Reading a minibinder interface on a bacterial sulfotransferase

The target was a sulfotransferase from Komagataeibacter, possibly one domain of the full protein. Its site combined helices, strands and loops, with aromatic and aliphatic side chains flanked by charged ones.

Target sequence: MSSEFIFHCMSGLPRSGSTLLAAILRQNPNVQHAGITSPVLPMIVKISSIMVEGELVTEFNESQRKNLIYGIIKNYYLNKTSTHNKNIIFDNHRMWCTRLNLLDYIDPNSKVICCVRDPVWIINSFERIIQSDPLLGSHLIPIEYRGTLHERVEALLSNGGAFGYCWKAIREAFYSKFSRKLIIVDYDTLTKRPKETLIRLESILGIKHHVYDFNNINFNSANRFDENLNTVGLHSVGKHIHPPSRHLEGSKNP

The starting binder, 85 residues long: MNENFLYFIKAMADLVRKGKIEPEDALIDILMYVMVSVNGVSIPPRMTEKEINELLEKVFEKAKEKADDETKEEIKKLIEEELKK

The two are predicted to dock like this:
């Protein structure tokens, strides 16, 4: 019905390179959008509830439901890019991992790119923020849990914690009926072998190969969220921050 | 990675002992840790609960033998081989 665009998603762990990958993907002339978190998924969820509940549910057939959902996606991105050739959308939201059944309903061919990194490194990076930035620390962990390293790590790992929330979403997706929609992209591989990573990603997604420029990556609006989280001190307890590759000079602060 | 992997296993075990996660979820988390640490682009394999439990018993037996770098690499290899199925 709505064959005007190809819809895929991005999700994953915090501080694991989704902004970097989105910036790379935007170089592809067929990519209409790749960026930071959007409200598209919450809007689809709310509209879907109206269409399947209540006294007006019989006013919709399946074609109408899909057209309304496609309409939300199409119109949200209508003025985000401008060229006739661009038809691929990568919508970013951490909750896509919990909604693989909805995504399959929208389009059986849609995938979720799940950016990941060594979980211990991520937790250490949050610990560095907590120690150096009281405002972000108070947002990340309740004050009553800041007494010991063990308490702070446990809070981050909890299902409601800054790390654990995303990890739980991926766990649910990993073992769901639709887990084949996940594409796991490792941060270390993306930064060390970005060409090979993009070739394989394009193959799985069915996207025509493009030659990317890994030395000049435009981080404009797509990287703002990661910048707010990558502000201080690059010391880790168990895993060191990787040296930047020659191809990704702009990613020194992962 | 070896040091971080063992640290992650200890954290999961502690959460199980405190009743903060179920043992089954801890096993899945350990498997996921290996998946997120594998180089490249991958699609998660589908494993039954029985297959997951069998893999983790093999991992625990290896971990009991000795906590050195050679054993840690053998555990990583074992998990990676099972994930390729």
């Amino acid at each position: 019905m709505s064959s005007e665009f190809i819809f895929h998603c991005m999700s994953g762990l915090p501080r694991s390179g989704s902004t970097l990958l989105a910036a790379i993907l935007r170089q592809n002339p067929n990519v209409q959008h790749a960026g930071i978190t959007s409200p598209v998924l919450p809007m689809i969820v709310k509209i879907s509830s109206i269409m399947v509940e209540g006294e007006l549910v019989t006013e919709f057939n399946e074609s109408q439901r899909k057209n309304l959902i496609y309409g939300i996606i199409k119109n949200y991105y209508l003025n985000k890019t401008s060229t006739h050739n661009k038809n691929i959308i990568f919508d970013n939201h951490r909750m896509w991992c919990t909604r693989l059944n909805l995504l399959d309903y929208i389009d059986p061919n849609s995938k979720v790119i799940c950016c990941v990194r060594d979980p211990v490194w991520i937790i250490n990076s949050f610990e560095r923020i907590i120690q150096s930035d009281p405002l972000l620390g108070s947002h990340l962990i309740p004050i009553e849990y800041r007494g010991t390293l063990h308490e702070r790590v446990e809070a981050l790992l909890s299902n409601g914690g800054a790390f654990g929330y995303c990890w739980k979403a991926i766990r649910e997706a990993f073992y769901s009926k639709f887990s084949r929609k996940l594409i796991i992209v490792d941060y270390d591989t993306l930064t060390k072998r970005p060409k090979e990573t993009l070739i394989r990603l394009e193959s799985i997604l069915g996207i025509k190969h493009h030659v990317y420029d890994f030395n000049n990556i435009n981080f404009n609006s797509a990287n703002r969220f990661d910048e707010n989280l990558n502000t201080v001190g690059l010391h880790s307890v168990g895993k060191h921050i990787h040296p930047p590759s020659r191809h990704l000079e702009g990613s020194k602060n992962p | 990675m070896n040091e971080n992997f063992l640290y992650f296993i200890k954290a999961m075990a502690d959460l199980v002992r405190k009743g903060k996660i179920e043992p089954e979820d801890a096993l899945i988390d350990i498997l996921m840790y290996v998946m997120v640490s594998v180089n490249g682009v991958s699609i998660p394999p589908r494993m039954t609960e029985k297959e997951i439990n069998e893999l983790l018993e093999k991992v625990f037996e290896k971990a009991k033998e000795k906590a050195d770098d050679e054993t840690k690499e053998e555990i990583k290899k074992l998990i990676e081989e099972e994930l390729k199925k």

All structures and binding effects here came from prediction, so they are presumably reasonable guesses, but none was measured.

From the binder's first helix, F8 lay against target P119 and W167. From the second, M32 and V36 met a hydrophobic patch around target W167, while D25 and D29 formed salt bridges with target R171. The following loop ran along the target strand containing I184. Each candidate was made from the best design so far, called the parent, and its substitutions were kept only if it ranked higher.

D29K+M35L was a predicted regression from the parent. No reliable pose emerged. Binder D29 had hydrogen-bonded to target W167 and paired with R171, so lysine plausibly replaced attraction with repulsion, although the change to M35, beside target F174, may have contributed.

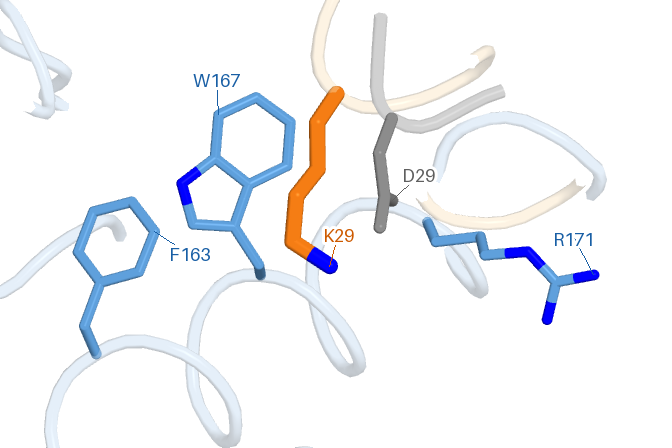
D29K beside target W167 and R171, with the old side chain gray, the new one orange and target residues blue. Throughout, dashed lines are the polar contacts of just the one model drawn; some don't hold up in repeat predictions, and the text doesn't count them.

Of the parent and the M35V variant, neither was the better predicted binder. The shorter valine still reached target F174 from the second helix, so methionine's length seemed unnecessary.

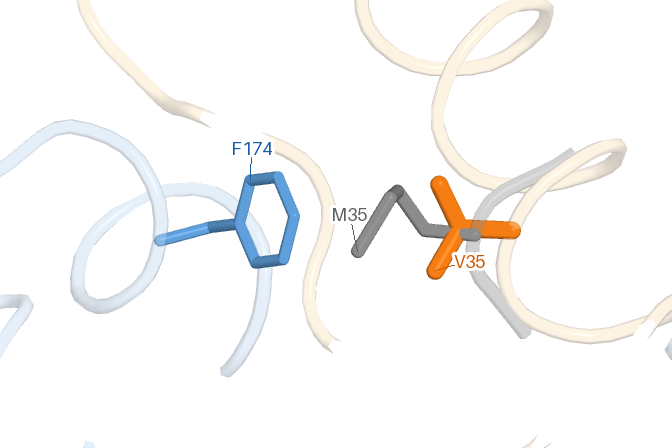
M35V beside target F174.

The I28K+I43P variant was modelled as the stronger binder and became the parent. Binder K28 gave up isoleucine's contact with target R171 but stayed against Y175 and added a backbone hydrogen bond there. In the loop, I43 had rested on target R180 and I204, whereas proline only grazed L182 and I204. The comparison could not separate the two effects.

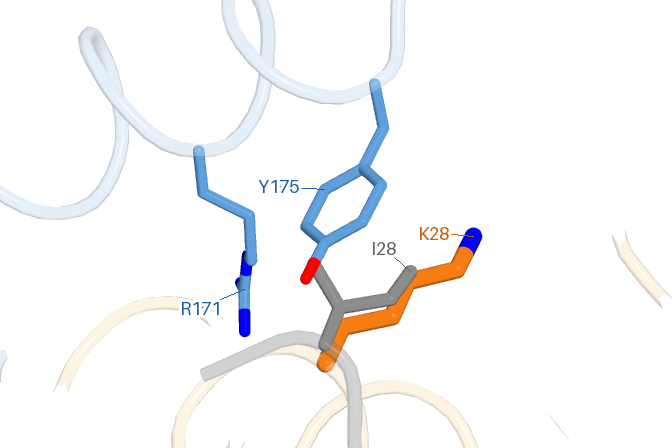
I28K beside target R171 and Y175.

N4Y brought no predicted change from the parent. In the first helix, tyrosine lost asparagine's hydrogen bond to target D118 but lay across D118, V120 and W121, perhaps an even exchange.

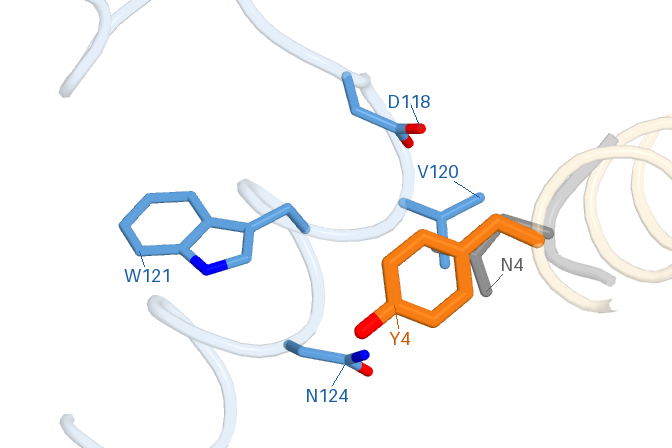
N4Y beside target D118, V120 and W121.

Between the parent and I52V, the prediction favored neither. This third-helix position touched target Y175 with either side chain.

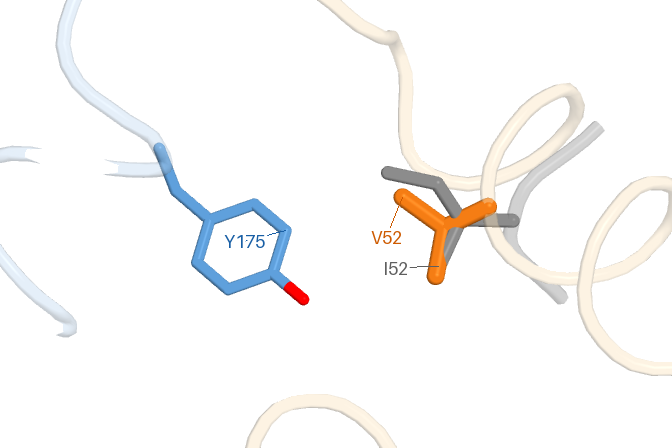
I52V beside target Y175.

The N4R+N39H variant was computed to be neither stronger nor weaker. Binder R4 replaced a hydrogen bond to target D118 with a salt bridge, while loop position 39 remained only marginally in contact with target D186. Surface salt bridges often repay little more than the cost of displacing water.

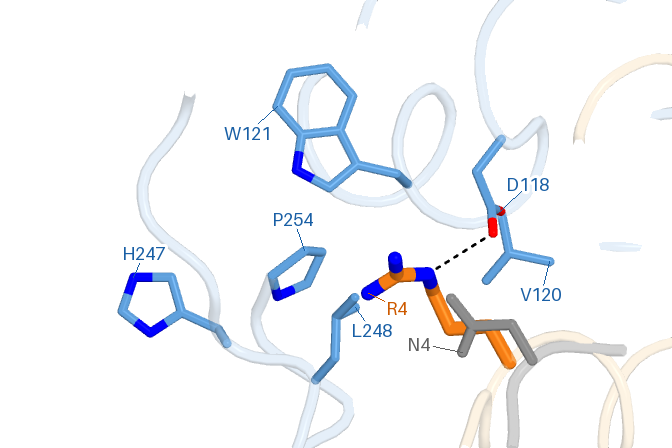
N4R beside target D118, V120 and W121.

M32Y+R46E was a step back in predicted binding. Binder M32 had fitted against target W167, I170, R171 and F174, and tyrosine kept only W167 and I170. Loop position 46, previously without a stable partner, gained a salt bridge to target R180. A rigid ring may have fitted less well than flexible methionine, though neither substitution was tested alone.

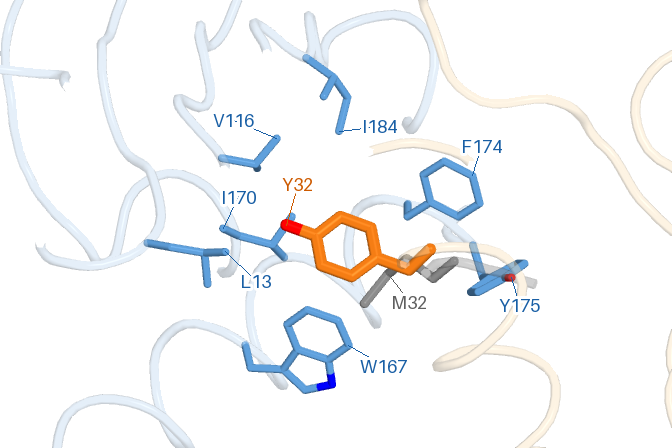
M32Y among target W167, I170 and F174.

Of the parent and D25E+V36I, the better predicted binder was the variant, which became the new parent. Binder D25 had by then only rested against target R171, and the longer glutamate formed a salt bridge. Binder I36 retained target V116 and W167 while exchanging P119 for I184, and binder G40 gained a backbone hydrogen bond with target D186. Extra reach at either position could have helped.

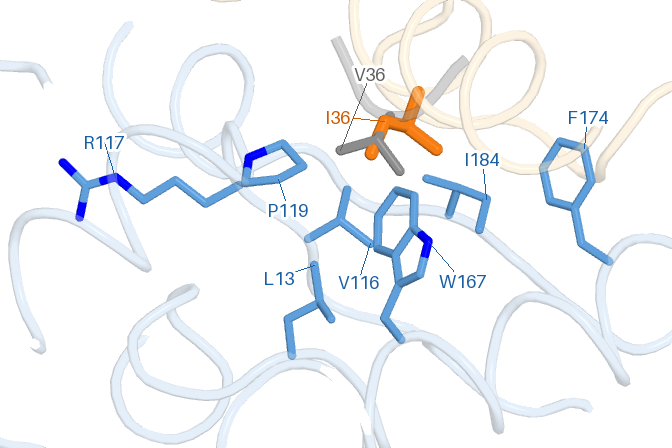
V36I among target V116, P119, W167 and I184.

Built from that parent, S42L was predicted to bind about equally well. This loop residue bonded to target I184 backbone to backbone, an interaction that leucine preserved.

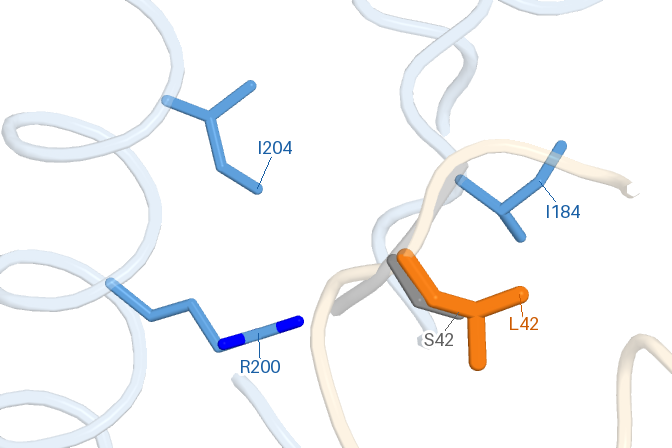
S42L beside target I184, R200 and I204.

D14N left predicted binding essentially unchanged. Aspartate had touched target H150 from the first helix, and asparagine found no lasting partner, suggesting that the contact was dispensable.

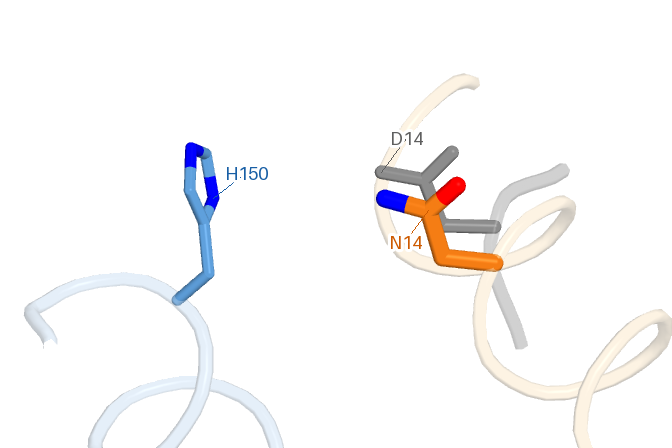
D14N beside target H150.

Between the parent and D29F+Y33R, the parent was by far the better predicted binder. The variant could not be placed with confidence. Phenylalanine could not reproduce the polar bonds from binder D29 to target W167 and R171, and arginine displaced a tyrosine that had hydrogen-bonded to target D118 and covered P119. Both candidates lacking D29 had lost a reliable pose, which suggested a role for it without isolating one.

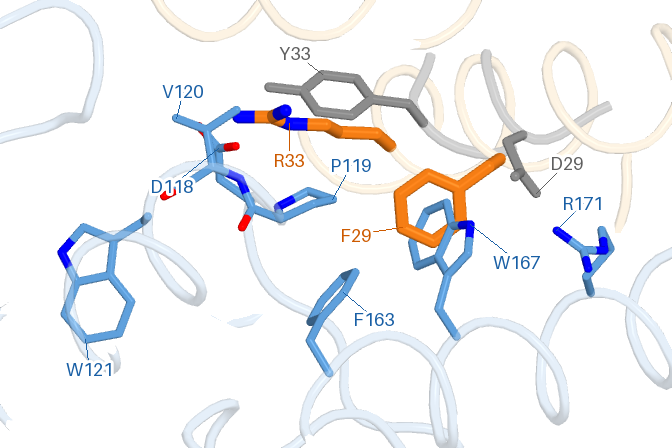
D29F+Y33R laid onto the parent's pose, beside target D118, P119, W167 and R171.

The I36V+P44L variant was modelled as the weaker binder. Valine kept target V116 but lost W167 and I184, while leucine in the loop kept target F174 but lost S179 and L182. Thinner packing at either position could explain the decline.

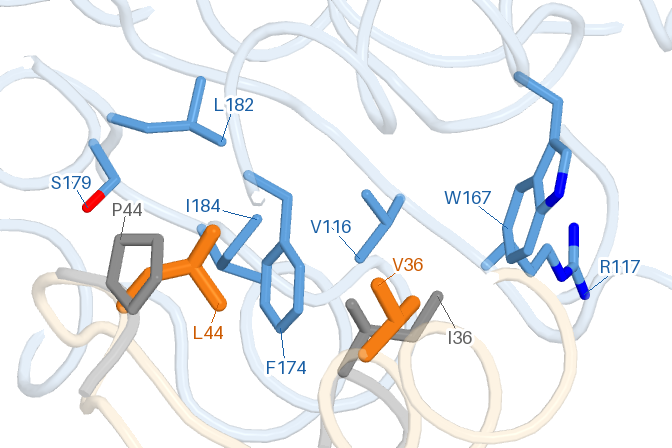
I36V+P44L beside target V116, W167, F174, L182 and I184.

P43I was a large predicted improvement and was carried forward. It restored the starting isoleucine, which lay against target R180 and I204 where proline had made only glancing contacts. Nearby, binder R46 gained contact with target K177, and binder M47 with target F174, so the whole loop appeared better seated. Proline had arrived in a favorable pair, a reminder that such a pair need not contain two favorable substitutions.

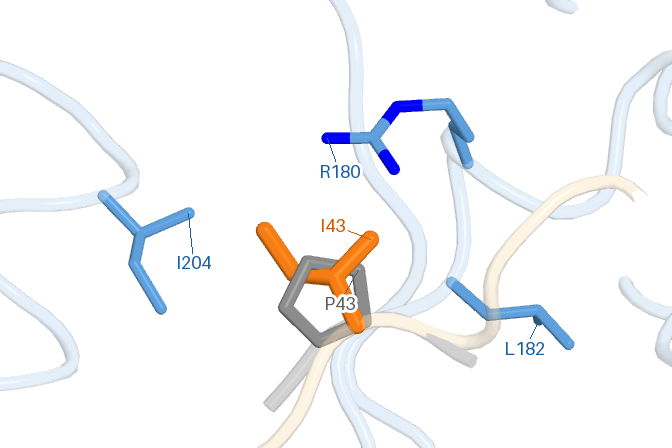
P43I beside target R180, L182 and I204.

Of the parent and F8K, the parent was predicted to bind far better. Lysine made no consistent contact where the ring had covered target P119 and W167. Along the same helix, binder L15 lost target L157, and binder K18 lost its salt bridge to target E154. The ring therefore seemed to anchor the first helix.

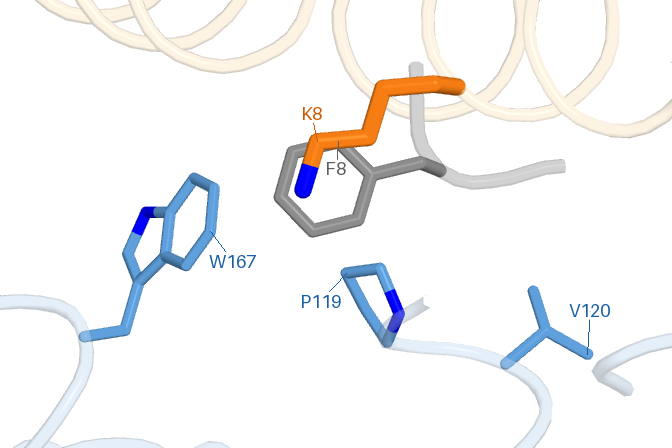
F8K beside target P119, V120 and W167.

The I43D+P44L variant was computed to be much weaker, and its pose shifted. Aspartate kept target I204 but lost R180, and leucine held none of proline's contacts with target F174, L182 and I184. A charge against a hydrophobic surface and the loss of proline's rigidity could each have unsettled the loop.

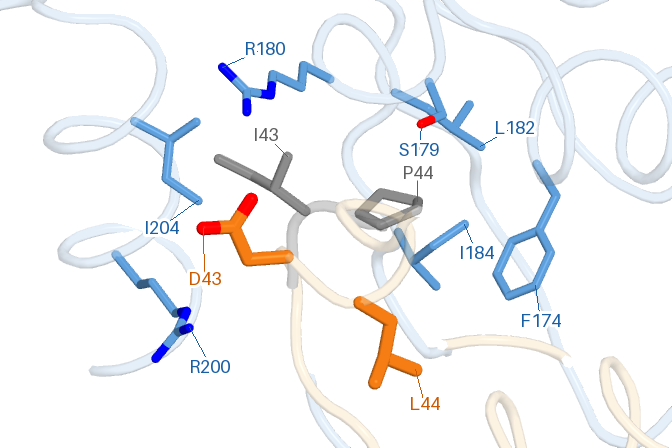
I43D+P44L beside target F174, R180, L182, I184 and I204.

K28E+M35I was a large predicted regression. Local contacts did not explain it well, since E28 retained its interactions with target Y175 and added R171, and I35 still touched target F174. The cost may have arisen in the loop, where binder M47 lost target F174 and Y175, and binder R46 left target K177 and approached the like-charged R180.

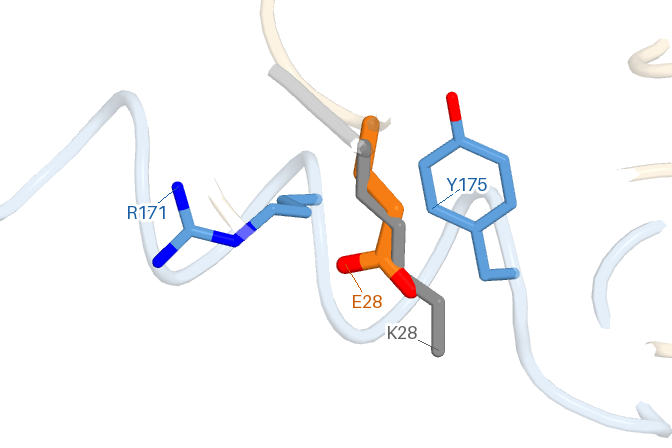
K28E beside target R171 and Y175.

Between the parent and Y7Q+E25I, neither was predicted to bind better. Binder position 7 went from no stable contact to brushing target V120. Binder I25 still lay against target R171 without the salt bridge, suggesting that this charge pair was optional.

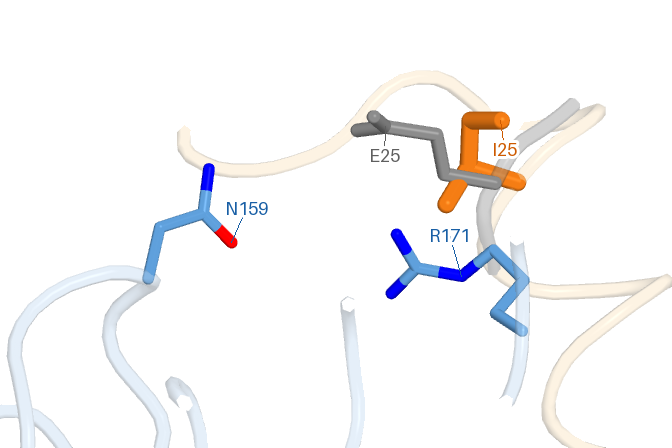
E25I beside target N159 and R171.

The best design overall was the parent established by P43I. It differed from the start by D25E+I28K+V36I, ranked far above it in predicted binding, and had a confidently modelled interface.

Final sequence: MNENFLYFIKAMADLVRKGKIEPEEALKDILMYVMISVNGVSIPPRMTEKEINELLEKVFEKAKEKADDETKEEIKKLIEEELKK

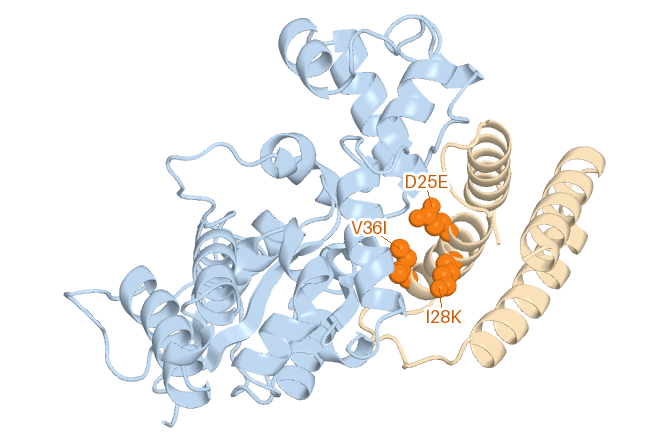
The final complex, with the target pale blue, the binder pale orange and side chains that differ from the start as orange spheres.

The predictions favored a hydrophobic center on the binder: an aromatic F8 over target P119 and W167, a flexible M32 among target W167, I170 and F174, and I36 reaching target V116 and I184. Around it, the best design placed acidic D29 at target W167 and R171, Y33 at target D118, and K28 at target Y175. Except for F8, the evidence for these positions came from paired substitutions.

In the binder's loop, the predictions favored backbone pairing with target I184 and D186, a hydrophobic isoleucine at 43 and probably proline at 44. Binder positions 4, 7, 14, 25, 39, 42 and 52 tolerated the replacements tried, and 35 accepted valine. The predictions argued against lysine at 8 and proline at 43 and, less separably, against losing the acid at 29, placing a ring at 32, introducing an acid at 43 or combining K28E with M35I.